The binder covers a patch on an EthD domain-containing protein from Actinomycetes, where two helical stretches and their neighboring loops mix charged and hydrophobic side chains.

Target sequence: MITTIALLKAREGLSRDEFVDYYENRHVPLILGLAPAPALYTRSYLPETGERGFPADFDVITHMKFADEATRGAWLALVLADGSGVAEDEARFLDRSRTRSWTVEEHSSS

The binder is an antibody Fv, which starts as: VH: QVQLVQSGAEVKKPGESVKVSCKASGYTFTDYFMHWVRQAPGQGLEWMGWIYIDDGKTQYNEKFKGRVTITADKSTSTAYMELSSLRSEDTAVYYCAREDFLSDYWGQGTTVTVSS VL: DIQMTQSPSSLSASVGDRVTITCKASQNVLNFLAWYQQKPGKAPKLLISSANKLQSGVPSRFSGSGSGTDFTLTISSLQPEDFATYFCQQGLRNRYTFGQGTKVEIK

In silico complex, binder last:
Amino acid sequence: MITTIALLKAREGLSRDEFVDYYENRHVPLILGLAPAPALYTRSYLPETGERGFPADFDVITHMKFADEATRGAWLALVLADGSGVAEDEARFLDRSRTRSWTVEEHSSS
Amino acid sequence: QVQLVQSGAEVKKPGESVKVSCKASGYTFTDYFMHWVRQAPGQGLEWMGWIYIDDGKTQYNEKFKGRVTITADKSTSTAYMELSSLRSEDTAVYYCAREDFLSDYWGQGTTVTVSS
Amino acid sequence: DIQMTQSPSSLSASVGDRVTITCKASQNVLNFLAWYQQKPGKAPKLLISSANKLQSGVPSRFSGSGSGTDFTLTISSLQPEDFATYFCQQGLRNRYTFGQGTKVEIK
């Protein structure tokens, strides 16, 4: 499994409800129409203030899992292709200068 | 308040070019897409293209590709649409419009007349 | 390009009537569909984005429905100020196409 995590910030001027609605009901359908769904594709929306009163630096954590690197690479090729519209759609609801993402080294206990 | 103020009416001959300006105020100019849309007399709306002001990326309707150029000047908060090799069929009102899914803003329109 | 076909091209109706305008896309456009109102001599005004999201300040008698290829604008109780031409517009993958328009005339 290849696991990726992205930290995303809403663009200025969006309410939380507007941001969630756009991501869930416009951006996610665009992605799923371009490429086969990842093995996992979730959005974990952060409250404005975390536990113990910390301000949230990001609005959502997007988590994806792919079977292998070849599957992830094929997915990226479709999503990042010129003419896919994905980068432009991100500009409509995200502050793209605040996007942070990684392919992570995942460890679990059992 | 968001405002888009366009340049005045133009009268042109076939084969000439026209450049219409759209001056934006009341918002952060670089954060939005700017569209150009035209409407011939008694006809519907026709999308010409857009520019994302921040990076200058453009997309054009294939019908106008090769004749239309959309640009912006960040220092004056002004977008431009230039249409070359004008024909009588290009007689229309030309609008600039700021794209936003929460609300739209349109310029007042610029009438371009191409007389044969 | 994706073609947008509106029905009907024009209609006449009385104040209080329910009005329905349809828009068909030549390809699946998901919910990347908007409805605009245009009054004579004025710029278009966005009524509905994302197929069914009513814009701020637009009366609740306007509603949009549909997804994919078939979309509907409904005016539940027509008012005198609703005399206008209505356009659908698709914007999938940042390429835009308007329908040909539907002129609504008040009897």

Binder residues are marked HC (heavy chain) or LC (light chain), unmarked residues belong to the target, and numbering is sequential along each chain. Every structure and binding outcome here comes from prediction, with nothing measured. Each variant is compared with the working design, the best so far, and its mutation is kept only if it ranks higher.

## LC F32I

Problem: What does LC F32I do in CDR-L1?

Solution: It is predicted to diminish binding. The phenylalanine packs against R26 and L30, whereas isoleucine reaches only R26. LC S50 also loses its hydrogen bond to R26, and new contacts at R11 and G33 apparently do not compensate.

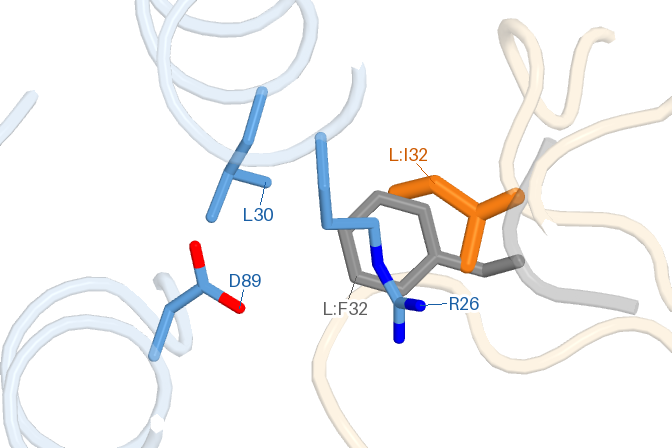
LC F32I beside R26, L30 and D89, with the old side chain gray, the new one orange and target residues blue. Dashes in these pictures mark polar contacts in a single prediction; some don't hold up in repeat predictions, and the text doesn't count them.

## HC E99R

Problem: How does HC E99R, a charge reversal in CDR-H3, fare?

Solution: The calculation strongly disfavors it. The glutamate packs against R92 and forms a salt bridge with it, while the arginine variant cannot be placed reliably on the target. Repulsion between the two arginines is the likely cause.

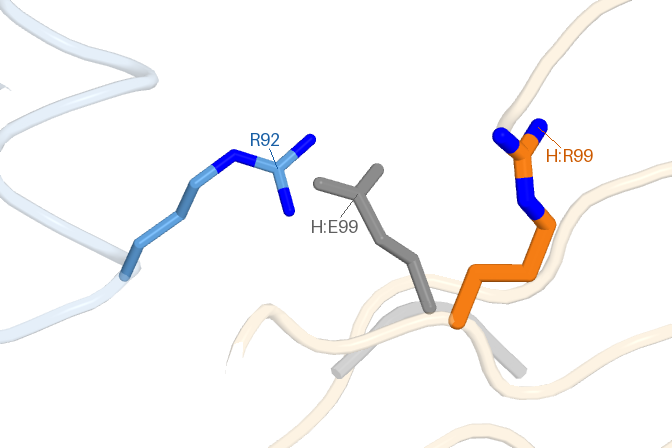
HC E99R with target residue R92.

## LC F32M

Problem: What about a flexible side chain in CDR-L1, with LC F32M?

Solution: Computed binding goes down. Methionine keeps the packing on R26 and L30 and adds P29, but LC S50 loses its bond to R26 and HC L102 loses L14. A flat, rigid ring may suit this spot better than a flexible chain.

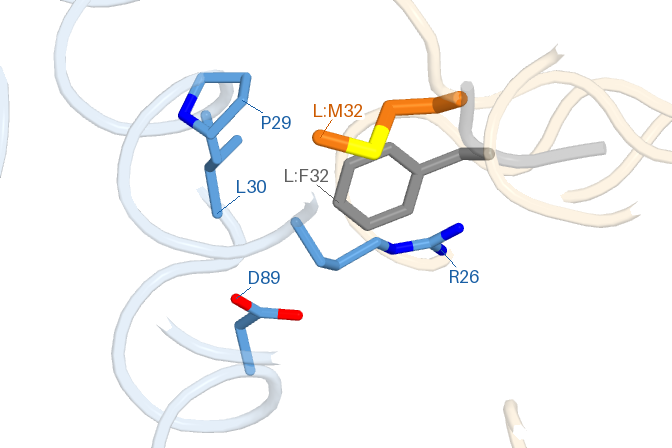
LC F32M among R26, P29, L30 and D89.

## HC F101L

Problem: What follows from HC F101L in CDR-H3?

Solution: This variant ranks lower. Leucine touches L14 and Y22 just as phenylalanine does, but neighboring HC L102 slips off L14. The larger ring probably fills this hydrophobic patch more completely.

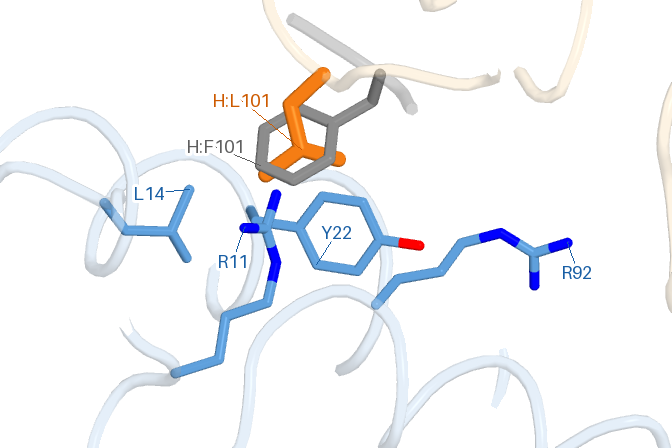
HC F101L with R11, L14, Y22 and R92.

## LC L92R

Problem: How does CDR-L3 respond to LC L92R?

Solution: The mutation is computed to be unfavorable. Leucine only grazes L30, and arginine instead hydrogen bonds to the G33 backbone. That bond may not repay the cost of placing a charge near a hydrophobic surface.

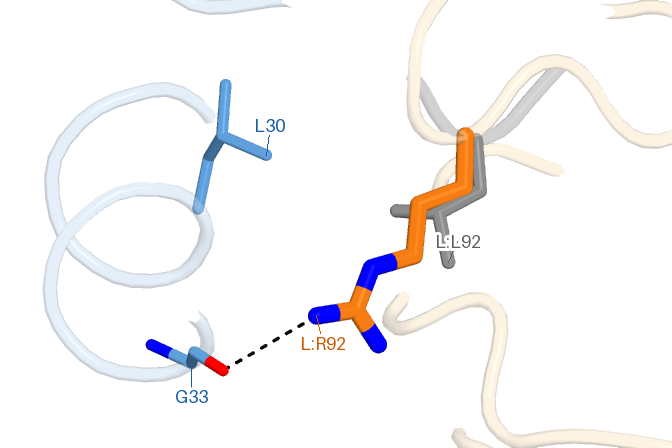
LC L92R near L30 and G33.

## HC F33Y

Problem: What does an added hydroxyl do in CDR-H1, with HC F33Y?

Solution: It is disfavored by the calculation. Phenylalanine rests on E88, A91 and R92. Tyrosine gains a hydrogen bond to the E88 backbone but gives up A91, and HC L102 loses L14. The packing seems to be worth more than the new bond.

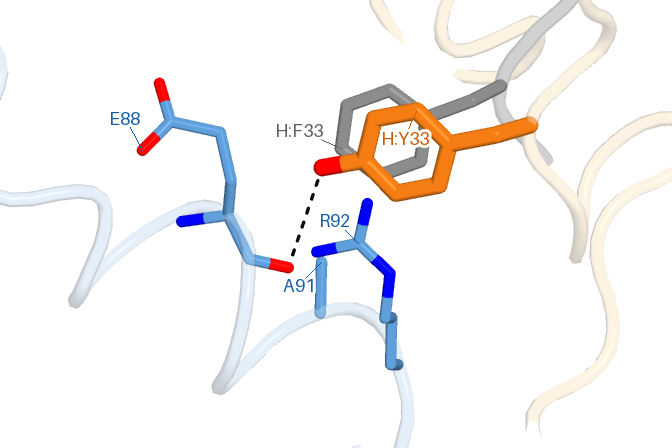
HC F33Y against E88, A91 and R92.

## LC R95H

Problem: Does LC R95H in CDR-L3 make a difference?

Solution: The ranking stays about the same. Neither arginine nor histidine keeps a lasting contact with the target, so the interface has little to gain or lose.

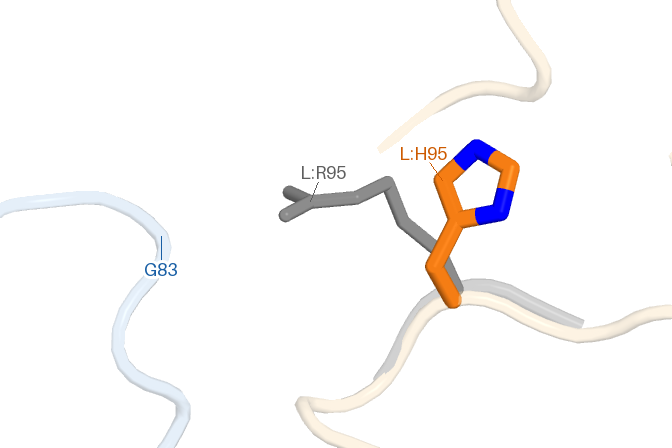
LC R95H with target residue G83.

## LC L30T

Problem: What is the effect of LC L30T in CDR-L1?

Solution: Computed binding drops sharply. Leucine packs against P29, which the shorter, more polar threonine only brushes, and HC L102 again loses L14. Hydrophobic cover for the proline ring appears important.

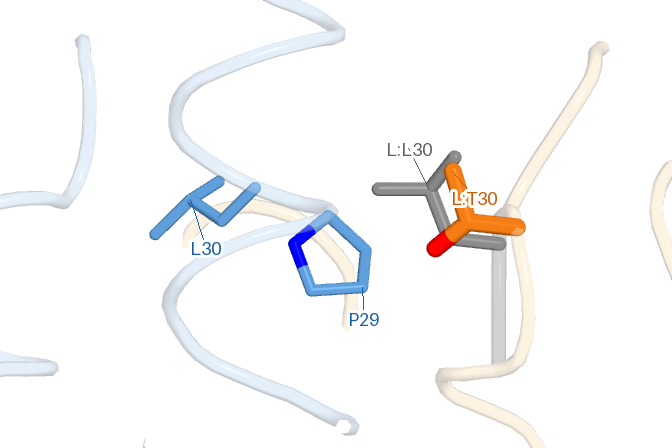
LC L30T beside target residues P29 and L30.

## LC K53L

Problem: What happens when LC K53L removes a charge from CDR-L2?

Solution: Predicted binding hardly moves. Lysine forms a salt bridge with D21, and leucine offers no consistent contact in its place. The bridge may add little because water competes for both charges.

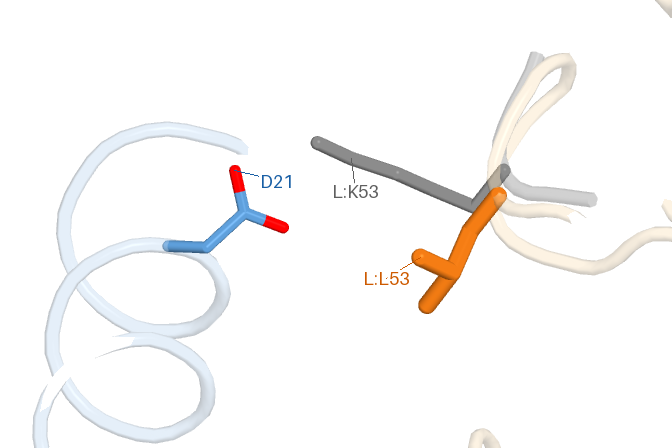
LC K53L with target residue D21.

## LC F32Y

Problem: How does a hydroxyl fare in CDR-L1, with LC F32Y?

Solution: It is predicted to boost binding, and joins the working design. Tyrosine keeps the ring's packing on R26 and L30, adds packing on D89, and hydrogen bonds to both D89 and the R26 backbone. LC L30 also gains contact with the target's L30, and LC R93 bonds to the S84 backbone. The likely advantage is a hydroxyl that links both helical stretches without sacrificing the ring.

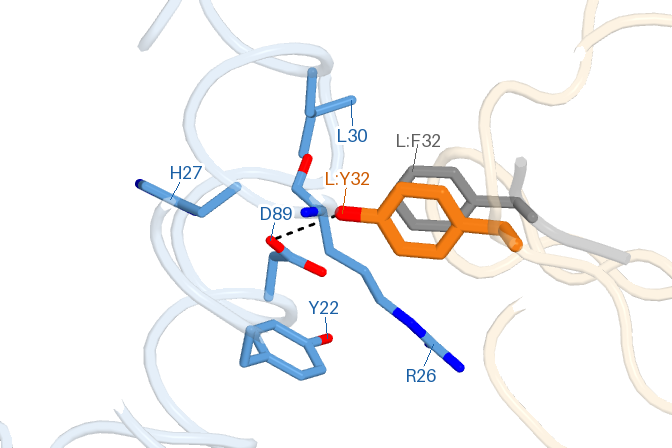
LC F32Y among Y22, R26, H27, L30 and D89.

## LC N52S

Problem: Does LC N52S in CDR-L2 matter?

Solution: The calculation is largely indifferent. Neither side chain holds a contact with the target. Elsewhere, HC D31 comes close to the like-charged E12, with no evident penalty.

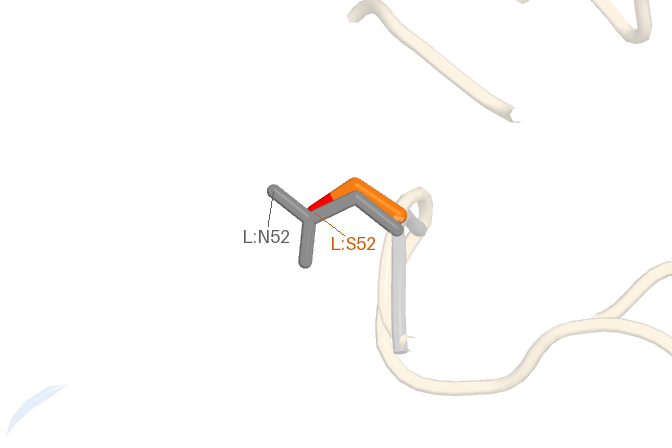
LC N52S, with no target residue near enough to draw.

## LC N94S

Problem: What comes of shortening a CDR-L3 side chain with LC N94S?

Solution: The variant ranks higher and becomes the working design, carrying LC F32Y with it. Serine retains the packing on E88 and the hydrogen bond to R92, but drops asparagine's bond to the G85 backbone. The contacts do not explain the gain, though a smaller residue may fit more easily.

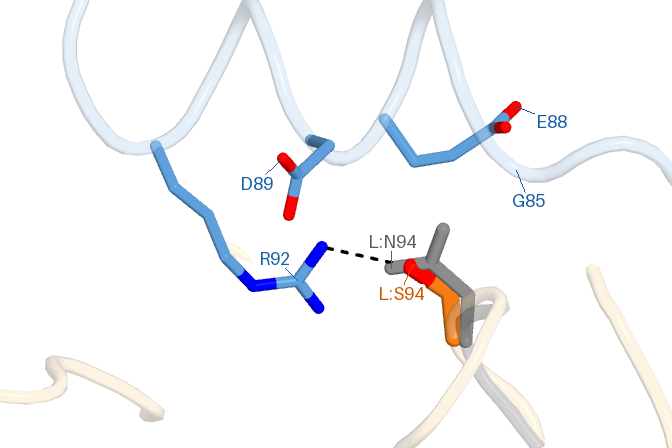
LC N94S with G85, E88, D89 and R92.

## LC L92F

Problem: What does a ring do in CDR-L3, with LC L92F?

Solution: Computed binding is essentially unchanged, so the leucine stays. Phenylalanine turns a glancing contact with L30 into real packing. Together with the arginine result, this suggests that the position tolerates hydrophobic bulk without rewarding it.

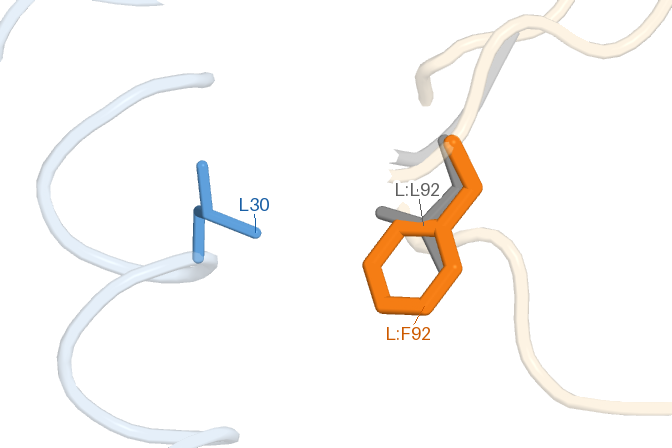
LC L92F beside target residue L30.

## LC R93T

Problem: How does LC R93T, also in CDR-L3, turn out?

Solution: It is computed to be very unfavorable. Arginine lies against S84, while threonine makes no lasting target contact. LC S94 also loses its bond to R92, although LC Y32 picks up packing on L30. The long side chain may help hold the whole loop in place.

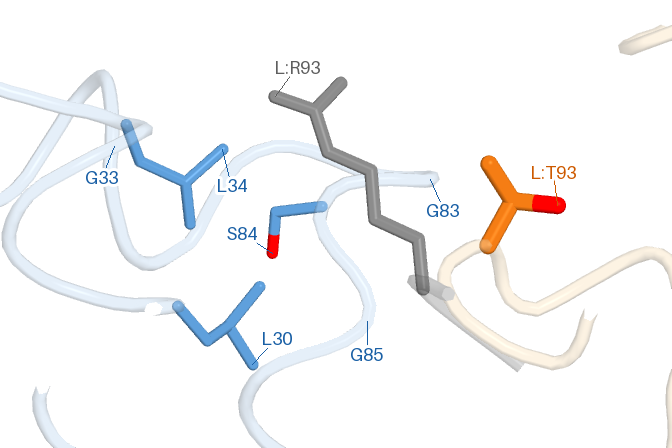
LC R93T with L30, G33, L34 and the G83, S84 and G85 loop.

## LC S50R

Problem: What does LC S50R do in CDR-L2?

Solution: It ranks far lower. Serine hydrogen bonds to R26, whereas arginine packs against R26 and forms a salt bridge with D21. HC D100 loses its salt bridge to R11, while HC D31 gains a backbone bond to R11 and HC F101 reaches E18. A bulky positive group beside R26 plausibly shifts the fit across both chains.

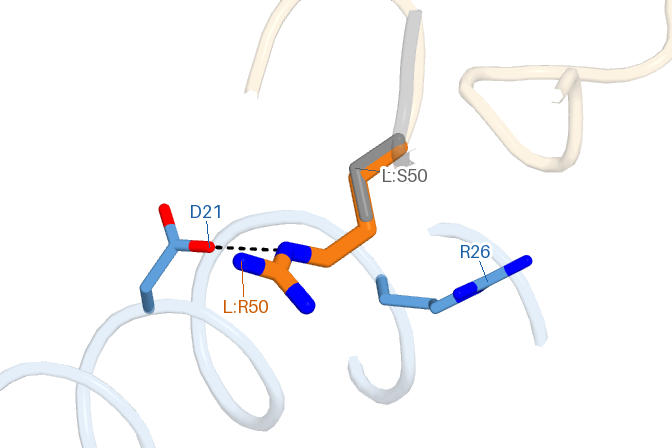
LC S50R with D21 and R26.

## HC S103I

Problem: How does CDR-H3 take HC S103I?

Solution: Predicted binding falls steeply. Neither residue engages the target consistently, but HC L102 next door loses its packing on E18. The effect is probably indirect, with the branched isoleucine altering the loop's shape.

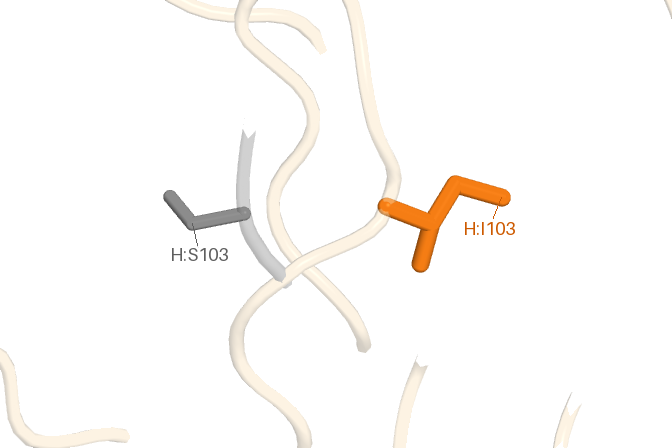
HC S103I, with the old binder laid onto the new pose and no target residue near enough to draw.

## HC Y32F

Problem: What happens when HC Y32F removes a hydroxyl from CDR-H1?

Solution: The variant ranks about level with the working design. Both rings only skim R11, so the hydroxyl seems dispensable.

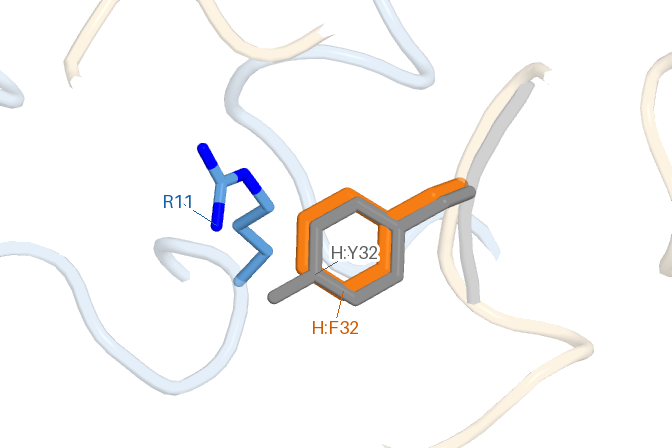
HC Y32F near target residue R11.

## LC Y32N

Problem: What does a small polar residue do in CDR-L1, with LC Y32N?

Solution: The calculation disfavors it. Asparagine still packs against and hydrogen bonds to R26, but the tyrosine's bond to the R26 backbone and its contacts with D89 are gone. Asparagine is presumably too short to span the two.

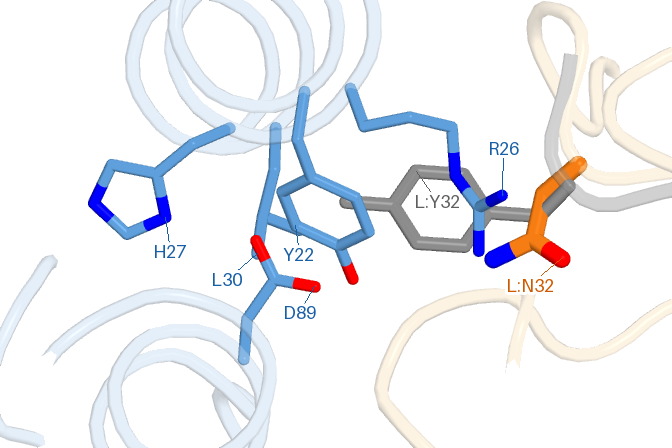
LC Y32N among Y22, R26, H27, L30 and D89.

## The resulting design

The best design carries LC F32Y and LC N94S. It ranks above the start, and its interface is predicted with confidence.

Final sequence: VH: QVQLVQSGAEVKKPGESVKVSCKASGYTFTDYFMHWVRQAPGQGLEWMGWIYIDDGKTQYNEKFKGRVTITADKSTSTAYMELSSLRSEDTAVYYCAREDFLSDYWGQGTTVTVSS VL: DIQMTQSPSSLSASVGDRVTITCKASQNVLNYLAWYQQKPGKAPKLLISSANKLQSGVPSRFSGSGSGTDFTLTISSLQPEDFATYFCQQGLRSRYTFGQGTKVEIK

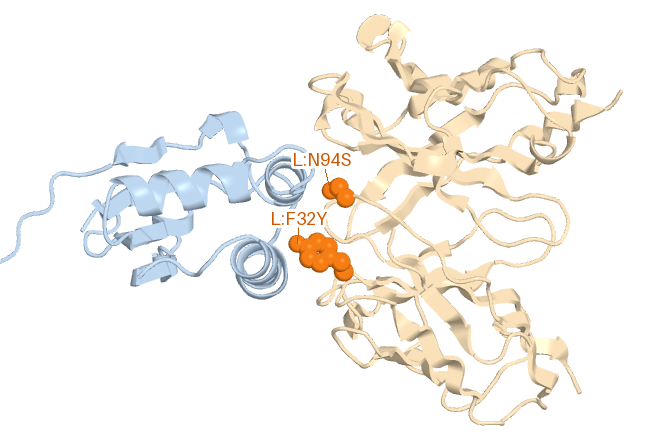
The whole final complex, with the target pale blue, the binder pale orange and the LC F32Y and LC N94S side chains as orange spheres.

## What this target wants

Around R26, the predictions favor tyrosine at LC 32, where the ring packs and the hydroxyl reaches D89. They also favor a small polar residue at LC 50 and leucine at LC 30 over P29.

Around R92, they favor an acid at HC 99, phenylalanine at HC 33, serine at LC 94, and the long arginine at LC 93 against S84. The L14 and Y22 patch prefers an aromatic ring at HC 101, with a small residue at HC 103 probably preserving the loop. HC W50, HC Y52, HC K57, HC D100, HC L102, LC N31 and LC Y96 also line the modelled interface but remain untested.

The changes to avoid, by these calculations, are arginine at HC 99, LC 50 or LC 92, shorter side chains at LC 30 or LC 93, and loss of the rings at LC 32, HC 101. HC 32, LC 52, LC 53 and LC 95 tolerate the mutations tried. A new hydrogen bond or salt bridge is favored here only when the existing packing survives with it.